# Shaping a nanobody against an ArsR/SmtB transcription factor

The target is an ArsR/SmtB family transcription factor from Neorhizobium galegae, possibly one domain of it.

Target sequence: MTREFTFNAEKALARLELMSHPARYQVLEMVSGRELDVKTLVAAVGLKQSALSQHLKKLRDAGLVETRRDRQTIFYSCRDEAVGKILKTLSSLRSLRRIRS

Starting nanobody (VHH): QVQLQESGGGLVQAGGSLRLSCAASGTTFEIFSMGWYRQAPGKEREFVATILLSGLIAYADSVKGRFTISRDNAKNTVYLQMNSLKPEDTAVYYCAVQLFDNPRLMYWGQGTQVTVSS

The two are predicted to dock like this:
Amino acid sequence: MTREFTFNAEKALARLELMSHPARYQVLEMVSGRELDVKTLVAAVGLKQSALSQHLKKLRDAGLVETRRDRQTIFYSCRDEAVGKILKTLSSLRSLRRIRS
Amino acid sequence: QVQLQESGGGLVQAGGSLRLSCAASGTTFEIFSMGWYRQAPGKEREFVATILLSGLIAYADSVKGRFTISRDNAKNTVYLQMNSLKPEDTAVYYCAVQLFDNPRLMYWGQGTQVTVSS
């Protein structure tokens, strides 16, 4: 018996996989609801530009980030609603602090 | 509705320092980001700095090393320490906040003038 999913599970799982890398997670945090250029992202995340560029390509190819060119500067932004909801959910877990022994 | 109250702007000589503050009130949602943008006459509003609830910080290249952003989450207040000010820093500085309820929506303060004389 073949089951057909009512939502795009493949896309949902790909989103989670992409967000699981610390560098890509930090990029998505920074560009959810705003746009930042590559130089600013490199400094904020603390990676070499070539390494960050590879992560940005993965996010772009998956449709999680968009680009806008202004002269020689490229800005990245994320408008993905699911990313925003995931970030909100994970933030709520931060409020559940462990009691120290 | 979230309300933003900015303070700390003014007139300062080049090389001087100012400290901006912005307090957010009127919301029960956690604040995802707090930050600053600026707009000089005849120019578009530009990003200056942001600090996320996670502690992640970004600065525009033009202010990196001179400006320091911080936030006090208990007071829902963001600060911008501006050192080594240049005439090019002259602008209206806007507090900007994103709430976790809808992080795609940015809330803006009324702005505070910073003027750096040479």
């Amino acid at each position: 018996m073949t089951r057909e999913f009512t939502f795009n599970a493949e896309k949902a799982l790909a989103r989670l996989e992409l967000m699981s890398h610390p560098a890509r997670y930090q990029v998505l945090e920074m560009v959810s609801g705003r746009e930042l250029d590559v130089k600013t992202l490199v400094a904020a995340v603390g990676l070499k530009q070539s390494a960050l560029s590879q992560h940005l390509k993965k996010l772009r190819d998956a449709g999680l980030v968009e680009t806008r060119r202004d002269r020689q500067t490229i800005f990245y932004s994320c408008r993905d609603e699911a990313v925003g909801k995931i970030l909100k959910t994970l933030s709520s877990l931060r409020s559940l602090r462990r009691i120290r022994s | 509705q979230v309300q933003l109250q900015e303070s700390g702007g003014g007139l300062v000589q080049a090389g001087g320092s100012l400290r901006l503050s912005c307090a957010a009130s009127g919301t029960t949602f956690e604040i995802f980001s707090m930050g600053w943008y600026r707009q000089a006459p005849g120019k578009e509003r530009e990003f200056v700095a942001t600090i996320l609830l996670s502690g992640l910080i970004a600065y525009a290249d033009s202010v990196k090393g001179r400006f320091t952003i911080s936030r006090d989450n208990a007071k829902n207040t963001v600060y911008l320490q501006m050192n080594s000010l240049k005439p090019e820093d002259t602008a209206v500085y806007y507090c900007a906040v994103q709430l976790f309820d809808n992080p795609r929506l940015m809330y803006w303060g009324q702005g505070t003038q910073v003027t750096v004389s040479s």

Numbering runs sequentially along each chain and follows no antibody scheme. All structures and binding outcomes here are computed, and none is measured.

The site combines helices and loops. At the start, the binder's L52 and L56 cover the target's M30, while binder S33, T50 and Q98 hydrogen-bond to target R34. The binder's framework meets target L36 and K39, and its CDR3 reaches target R79 and S91. Each trial modifies the current lead, the best design so far, and is compared with it.

## The CDR3 contacts

What does R104Y do in the binder's CDR3?

Result: It outperforms the starting design in silico and becomes the current lead. Arginine touches only target R79 and hydrogen-bonds to its backbone. Tyrosine lies across target S32, G33, C78, R79, D80 and G84, bonding to the backbone of D80 and G84. Wider coverage probably helps, as may removing a positive charge beside R79. Binder E30 also gains a hydrogen bond to target S91.

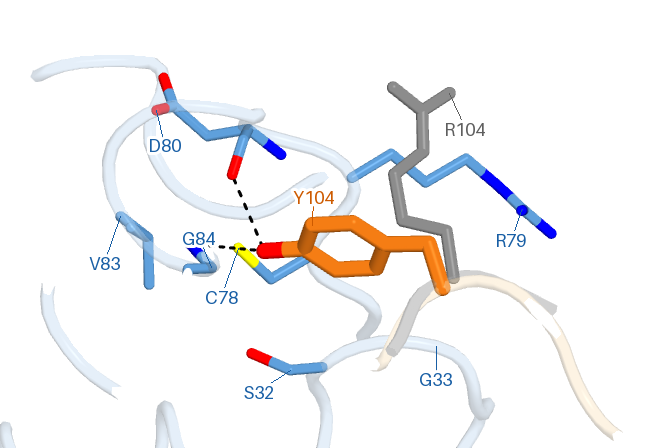
R104Y beside target S32, G33, C78, R79, D80 and G84, with the old side chain gray, the new one orange and the target's residues blue. Here and below, any dashes link polar atoms that lie close in one sampled model; the text follows the consensus of the predictions, so the two can differ.

How does F100R fare in the same loop?

Result: It underperforms badly in silico, and no reliable bound arrangement emerges. Phenylalanine rests against target L87 and S91. A charged side chain likely suits that leucine poorly, and target K88 may repel it.

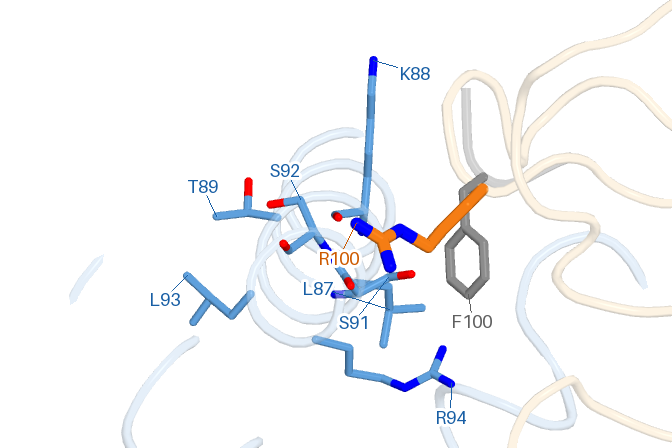
F100R overlaid on the earlier pose, near target L87, K88 and S91.

## CDR2 and CDR1

What happens with L52R in CDR2?

Result: The variant underperforms by a wide margin in silico and cannot be docked with confidence. Leucine covers target E29 and M30. Although arginine could in principle pair with E29, this spot seems to prefer a nonpolar side chain over the methionine.

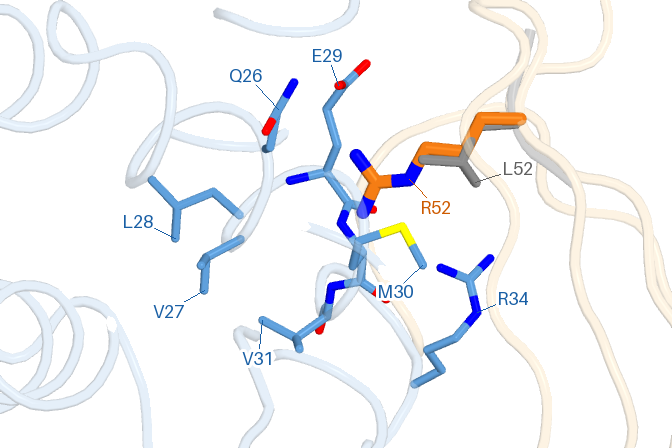
L52R overlaid on the earlier pose, near target E29, M30 and R34.

What about T50S, also in CDR2?

Result: In silico it underperforms heavily, with its placement left uncertain. Threonine sits against target R34. Serine keeps the hydroxyl but lacks the methyl group, which may support the arginine or steady the binder's own strand.

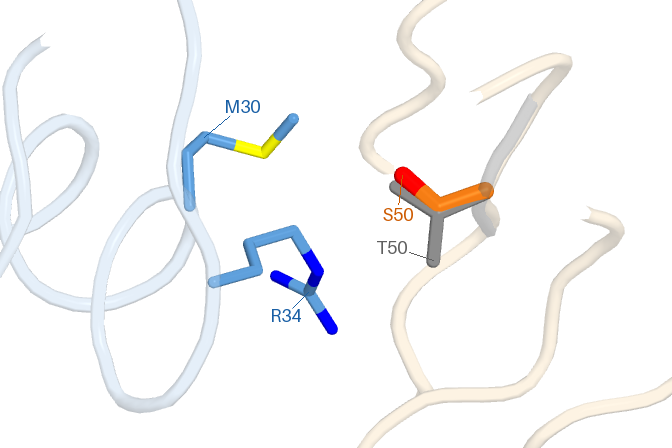
T50S overlaid on the earlier pose, near target M30 and R34.

How does the CDR2 replacement L56Q compare?

Result: It also underperforms severely in silico, yielding no dependable complex. Leucine touches target Q26 and M30, and a polar amide is probably a poor cover for the methionine.

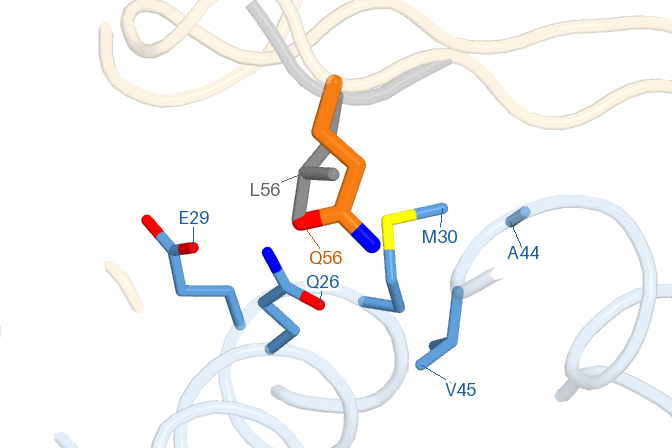
L56Q overlaid on the earlier pose, near target Q26, E29 and M30.

What comes of E30D in CDR1?

Result: This design greatly underperforms in silico. Glutamate hydrogen-bonds to target S91 and forms a salt bridge with R94, whereas aspartate makes no lasting contact. Its shorter reach may matter, though these contacts alone may not explain so large a drop.

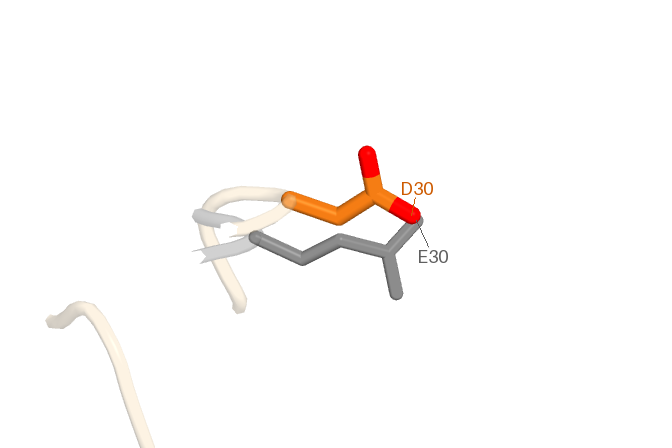
E30D with the old binder laid onto the new pose, and no target residue near enough to draw.

## Binder positions 52 and 104 and their surroundings

What does L52F/Y104D do across CDR2 and CDR3?

Result: The pair underperforms in silico. Phenylalanine keeps target E29 and M30 and adds R34, but aspartate only grazes G33, C78 and R79, losing tyrosine's backbone bonds. Binder Y37 gains a bond to target R34, while the binder's E30 and D61 release target S91 and K39. This trial alone cannot divide the blame.

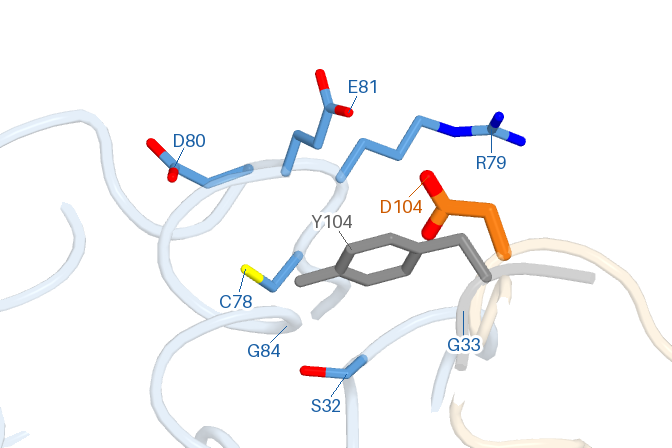
Y104D near target G33, C78, R79 and D80.

And E30I/Y104N, in CDR1 and CDR3?

Result: Together they underperform sharply in silico, with no trustworthy pose. Isoleucine cannot reproduce glutamate's polar links to target S91 and R94, and asparagine offers much less surface than tyrosine for the target's loops. Either could be responsible.

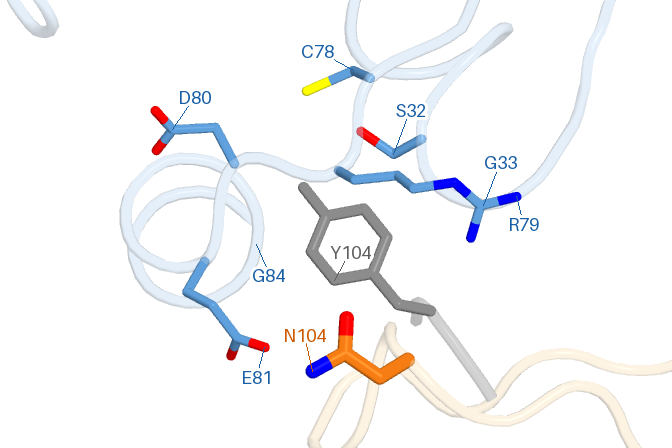
Y104N overlaid on the earlier pose, near target S32, C78, R79 and D80.

How does L52Y/S54K fare within CDR2?

Result: It underperforms drastically in silico, and its position on the target is unresolved. Tyrosine brings bulk and a hydroxyl to the spot over target M30, while lysine replaces the serine that hydrogen-bonds to target E29. Their effects cannot be separated.

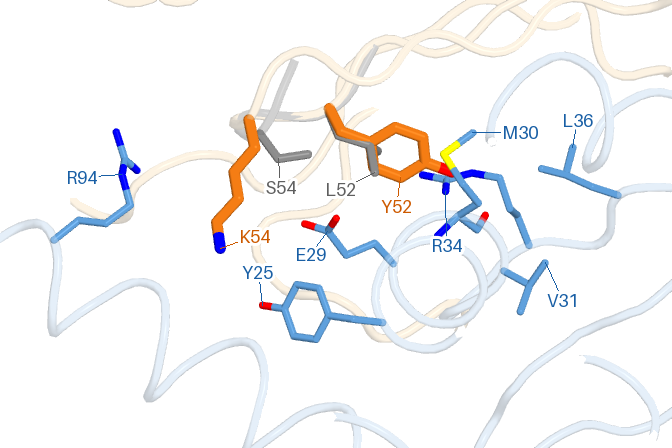
L52Y/S54K overlaid on the earlier pose, near target E29, M30 and R34.

What does L52F do alone?

Result: It roughly matches the current lead in silico and is not kept. The ring retains target E29 and M30 and reaches R34, which binder Y37 and M106 also engage. Meanwhile binder E30 loses its bond to target S91, and binder D61 its salt bridge to target K39. This neutral outcome points to Y104D as the likely liability in L52F/Y104D.

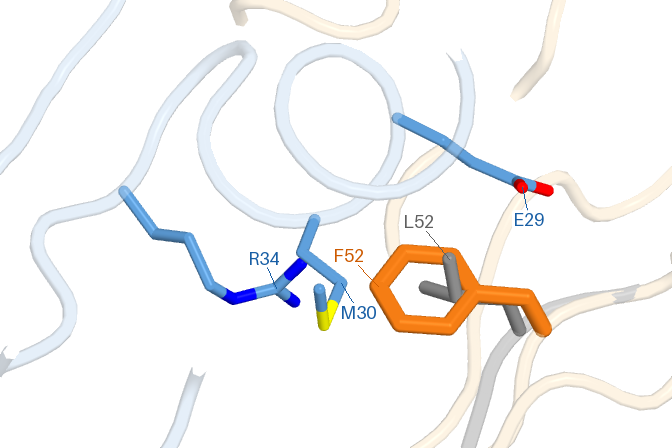
L52F beside target E29, M30 and R34.

## The target's helices around L87 and E29

What follows from P103I in CDR3?

Result: The variant outperforms in silico and takes over as the current lead. Proline touches target G84, and isoleucine spans both G84 and S32, plausibly filling the space better. Binder K64 also meets target A43. The gain comes even though binder E30 loses its bond to target S91 and binder D101 its salt bridge to target K88.

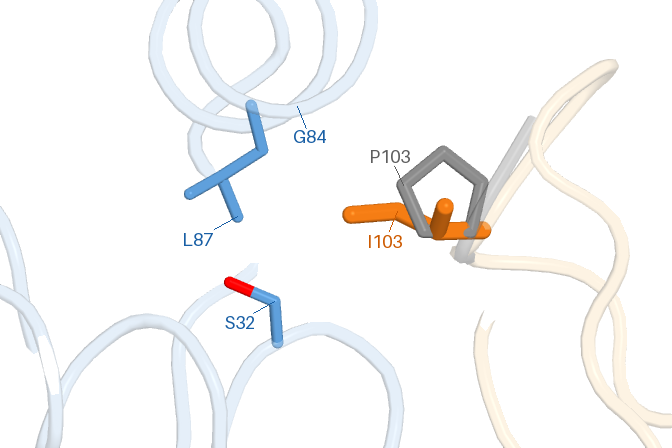
P103I beside target S32, G84 and L87.

How does L52F behave with binder I103 in place?

Result: Again it ties approximately in silico, so leucine stays. Either side chain covers target E29 and M30. Binder Y37 and M106 gain target R34 and binder F47 gains target T40, perhaps offsetting the loss of binder D61's salt bridge and binder Y104's hold on target G84.

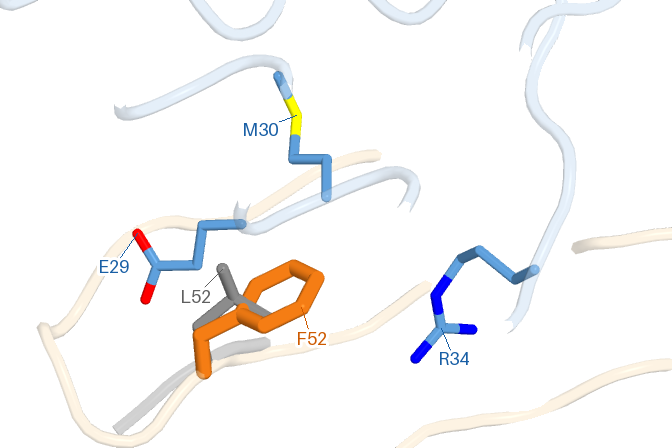
L52F next to target E29, M30 and R34.

What does F32H/Y104Q do in CDR1 and CDR3?

Result: The combination outperforms in silico, and both replacements enter the current lead. Histidine keeps phenylalanine's contact with target E29 and adds a hydrogen bond to its backbone. Glutamine covers less than tyrosine but touches target R79 and bonds to the backbone of C78, so broad coverage appears dispensable here.

Binder F100 and I103 gain contact with target L87, and binder F47 with target T40, while binder E30 loses its salt bridge to target R94. Neither replacement can be credited individually.

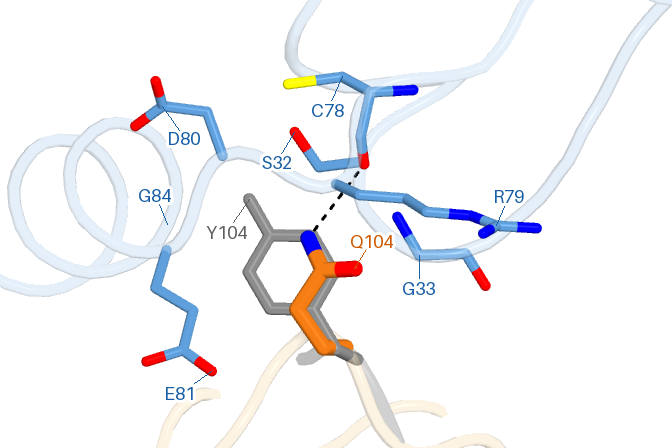
Y104Q beside target C78, R79 and D80.

What about F100Q/I103D, both in CDR3?

Result: In silico this pair underperforms by a large margin. Glutamine hydrogen-bonds to target S91 and aspartate to target S32, but both give up target L87, and contacts with K88 and G84 go too. Binder H32 and M106 also lose packing. The new polar bonds apparently cannot make up for the lost nonpolar cover.

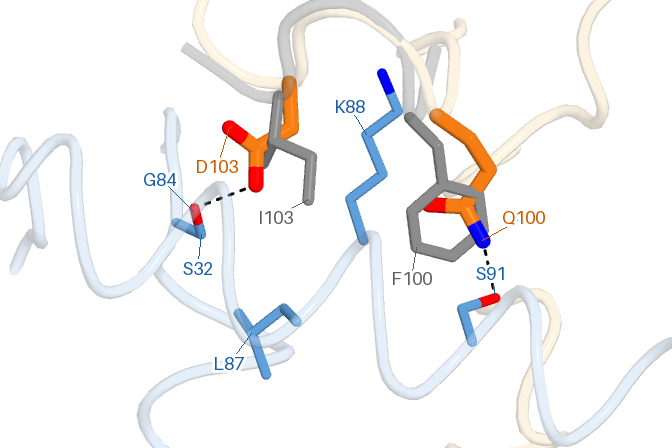
F100Q/I103D near target S32, G84, L87, K88 and S91.

## CDR2 and the target's R34 loop

What is the effect of G55F in CDR2?

Result: It underperforms severely in silico, with no convincing bound model. Glycine has no stable target contact, so lost contacts do not explain this. The loop may need glycine's backbone freedom or lack room for a ring.

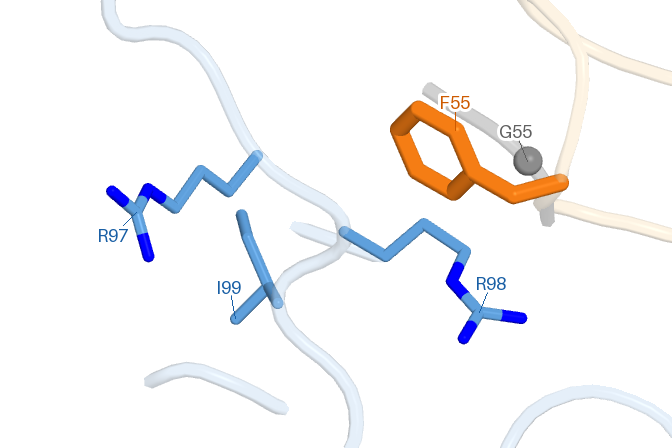
G55F overlaid on the earlier pose, near target R97, R98 and I99.

How does L52M compare in CDR2?

Result: It comes out about level in silico and is not adopted. Methionine covers target E29 and M30 as leucine does, suggesting that nonpolar character matters more here than exact shape.

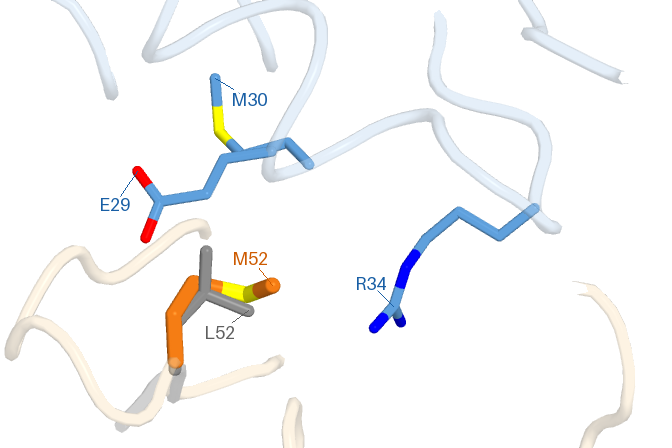
L52M beside target E29, M30 and R34.

What does A58I do further along CDR2?

Result: This replacement greatly underperforms in silico. Alanine only brushes target M30, L36, T40 and A44, while isoleucine presses against M30, L36 and A44. However, binder H32, L52 and M106 lose packing against target E29, M30 and R34, respectively. The added bulk may wedge the surfaces apart.

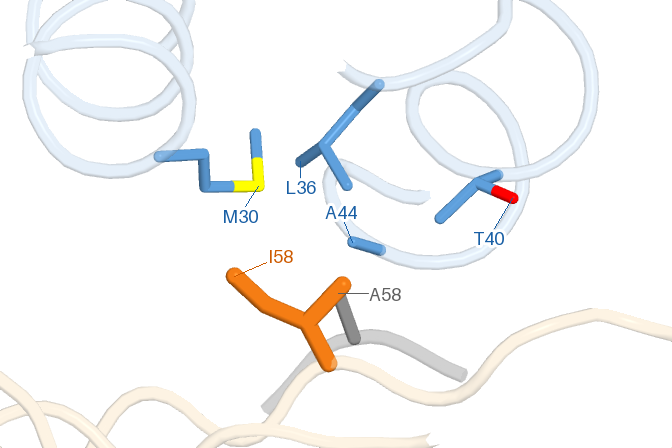
A58I among target M30, L36, T40 and A44.

What happens with Q98Y in CDR3?

Result: The design underperforms heavily in silico. Glutamine hydrogen-bonds to target R34 and the backbone of S32, whereas tyrosine merely leans on S32 and G33. Binder T50 also loses its bond to R34, and binder F47 and I103 lose contacts. The ring probably disrupts a closely fitted polar network.

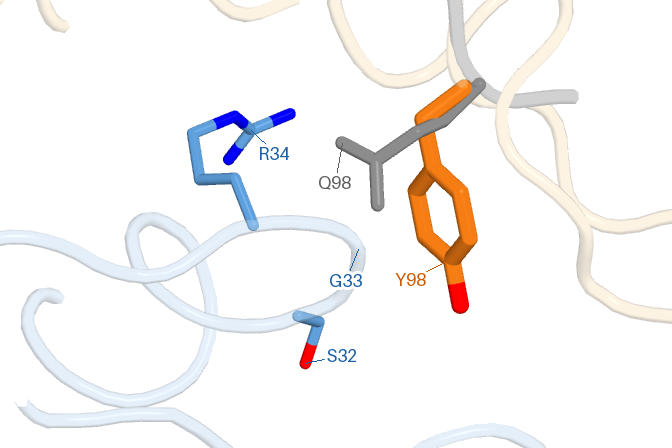
Q98Y beside target S32, G33 and R34.

How does S54N/G55Y fare in CDR2?

Result: It underperforms badly in silico and has no reliable placement. Asparagine replaces the serine bonded to target E29, and tyrosine replaces the glycine. Given G55F, the ring could suffice to explain this, leaving asparagine's own effect unknown.

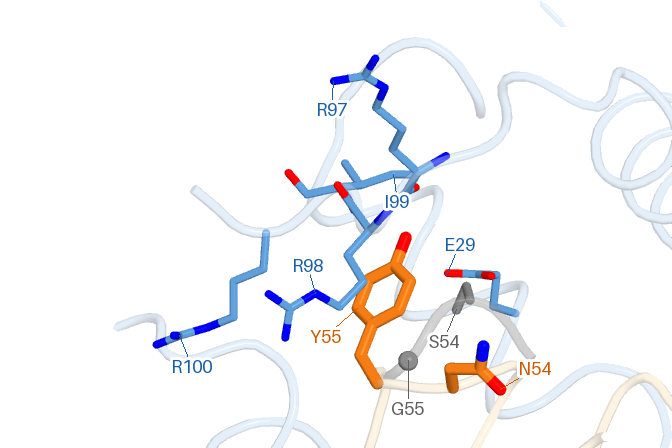
S54N/G55Y overlaid on the earlier pose, near target E29, R97, R98 and I99.

## The whole interface

The best design carries F32H/P103I/R104Q relative to the start. It far outperforms the starting nanobody in silico, and its interface is predicted with confidence.

Final sequence: QVQLQESGGGLVQAGGSLRLSCAASGTTFEIHSMGWYRQAPGKEREFVATILLSGLIAYADSVKGRFTISRDNAKNTVYLQMNSLKPEDTAVYYCAVQLFDNIQLMYWGQGTQVTVSS

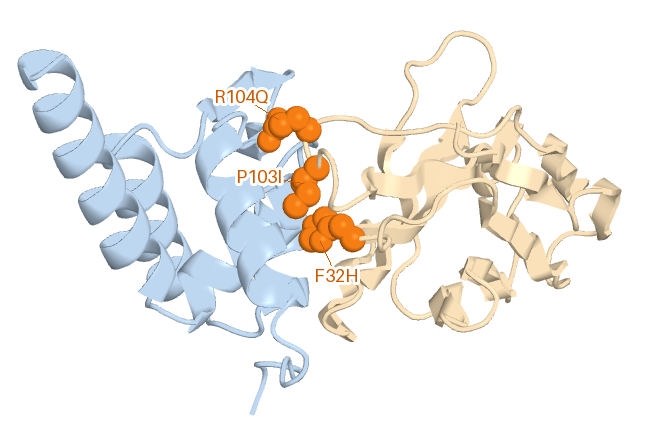
The final complex, with the target pale blue, the binder pale orange and side chains that differ from the start as orange spheres.

What does this target want from a binder?

The predictions favor nonpolar cover on target M30 and L87. Binder L52 and L56 supply the first, with phenylalanine or methionine about as good at 52. Binder F100 and I103 supply the second.

They also favor uncharged polar partners around target R34. Binder S33, Y37, T50 and Q98 hydrogen-bond to it, with M106 alongside. Binder H32 and S54 bond to target E29, and position 104 does well with glutamine or tyrosine reaching the backbone around target R79. In the framework, binder F47 covers target L36 and T40, and binder D61 pairs with target K39.

The predictions argue against arginine at binder position 52 or 100, glutamine at 56, the polar pair F100Q/I103D and probably aspartate at 104. They also disfavor shortening binder T50 or E30, or adding bulk at binder G55, A58 or Q98. In these models, an added contact tends to help only when the surrounding fit survives.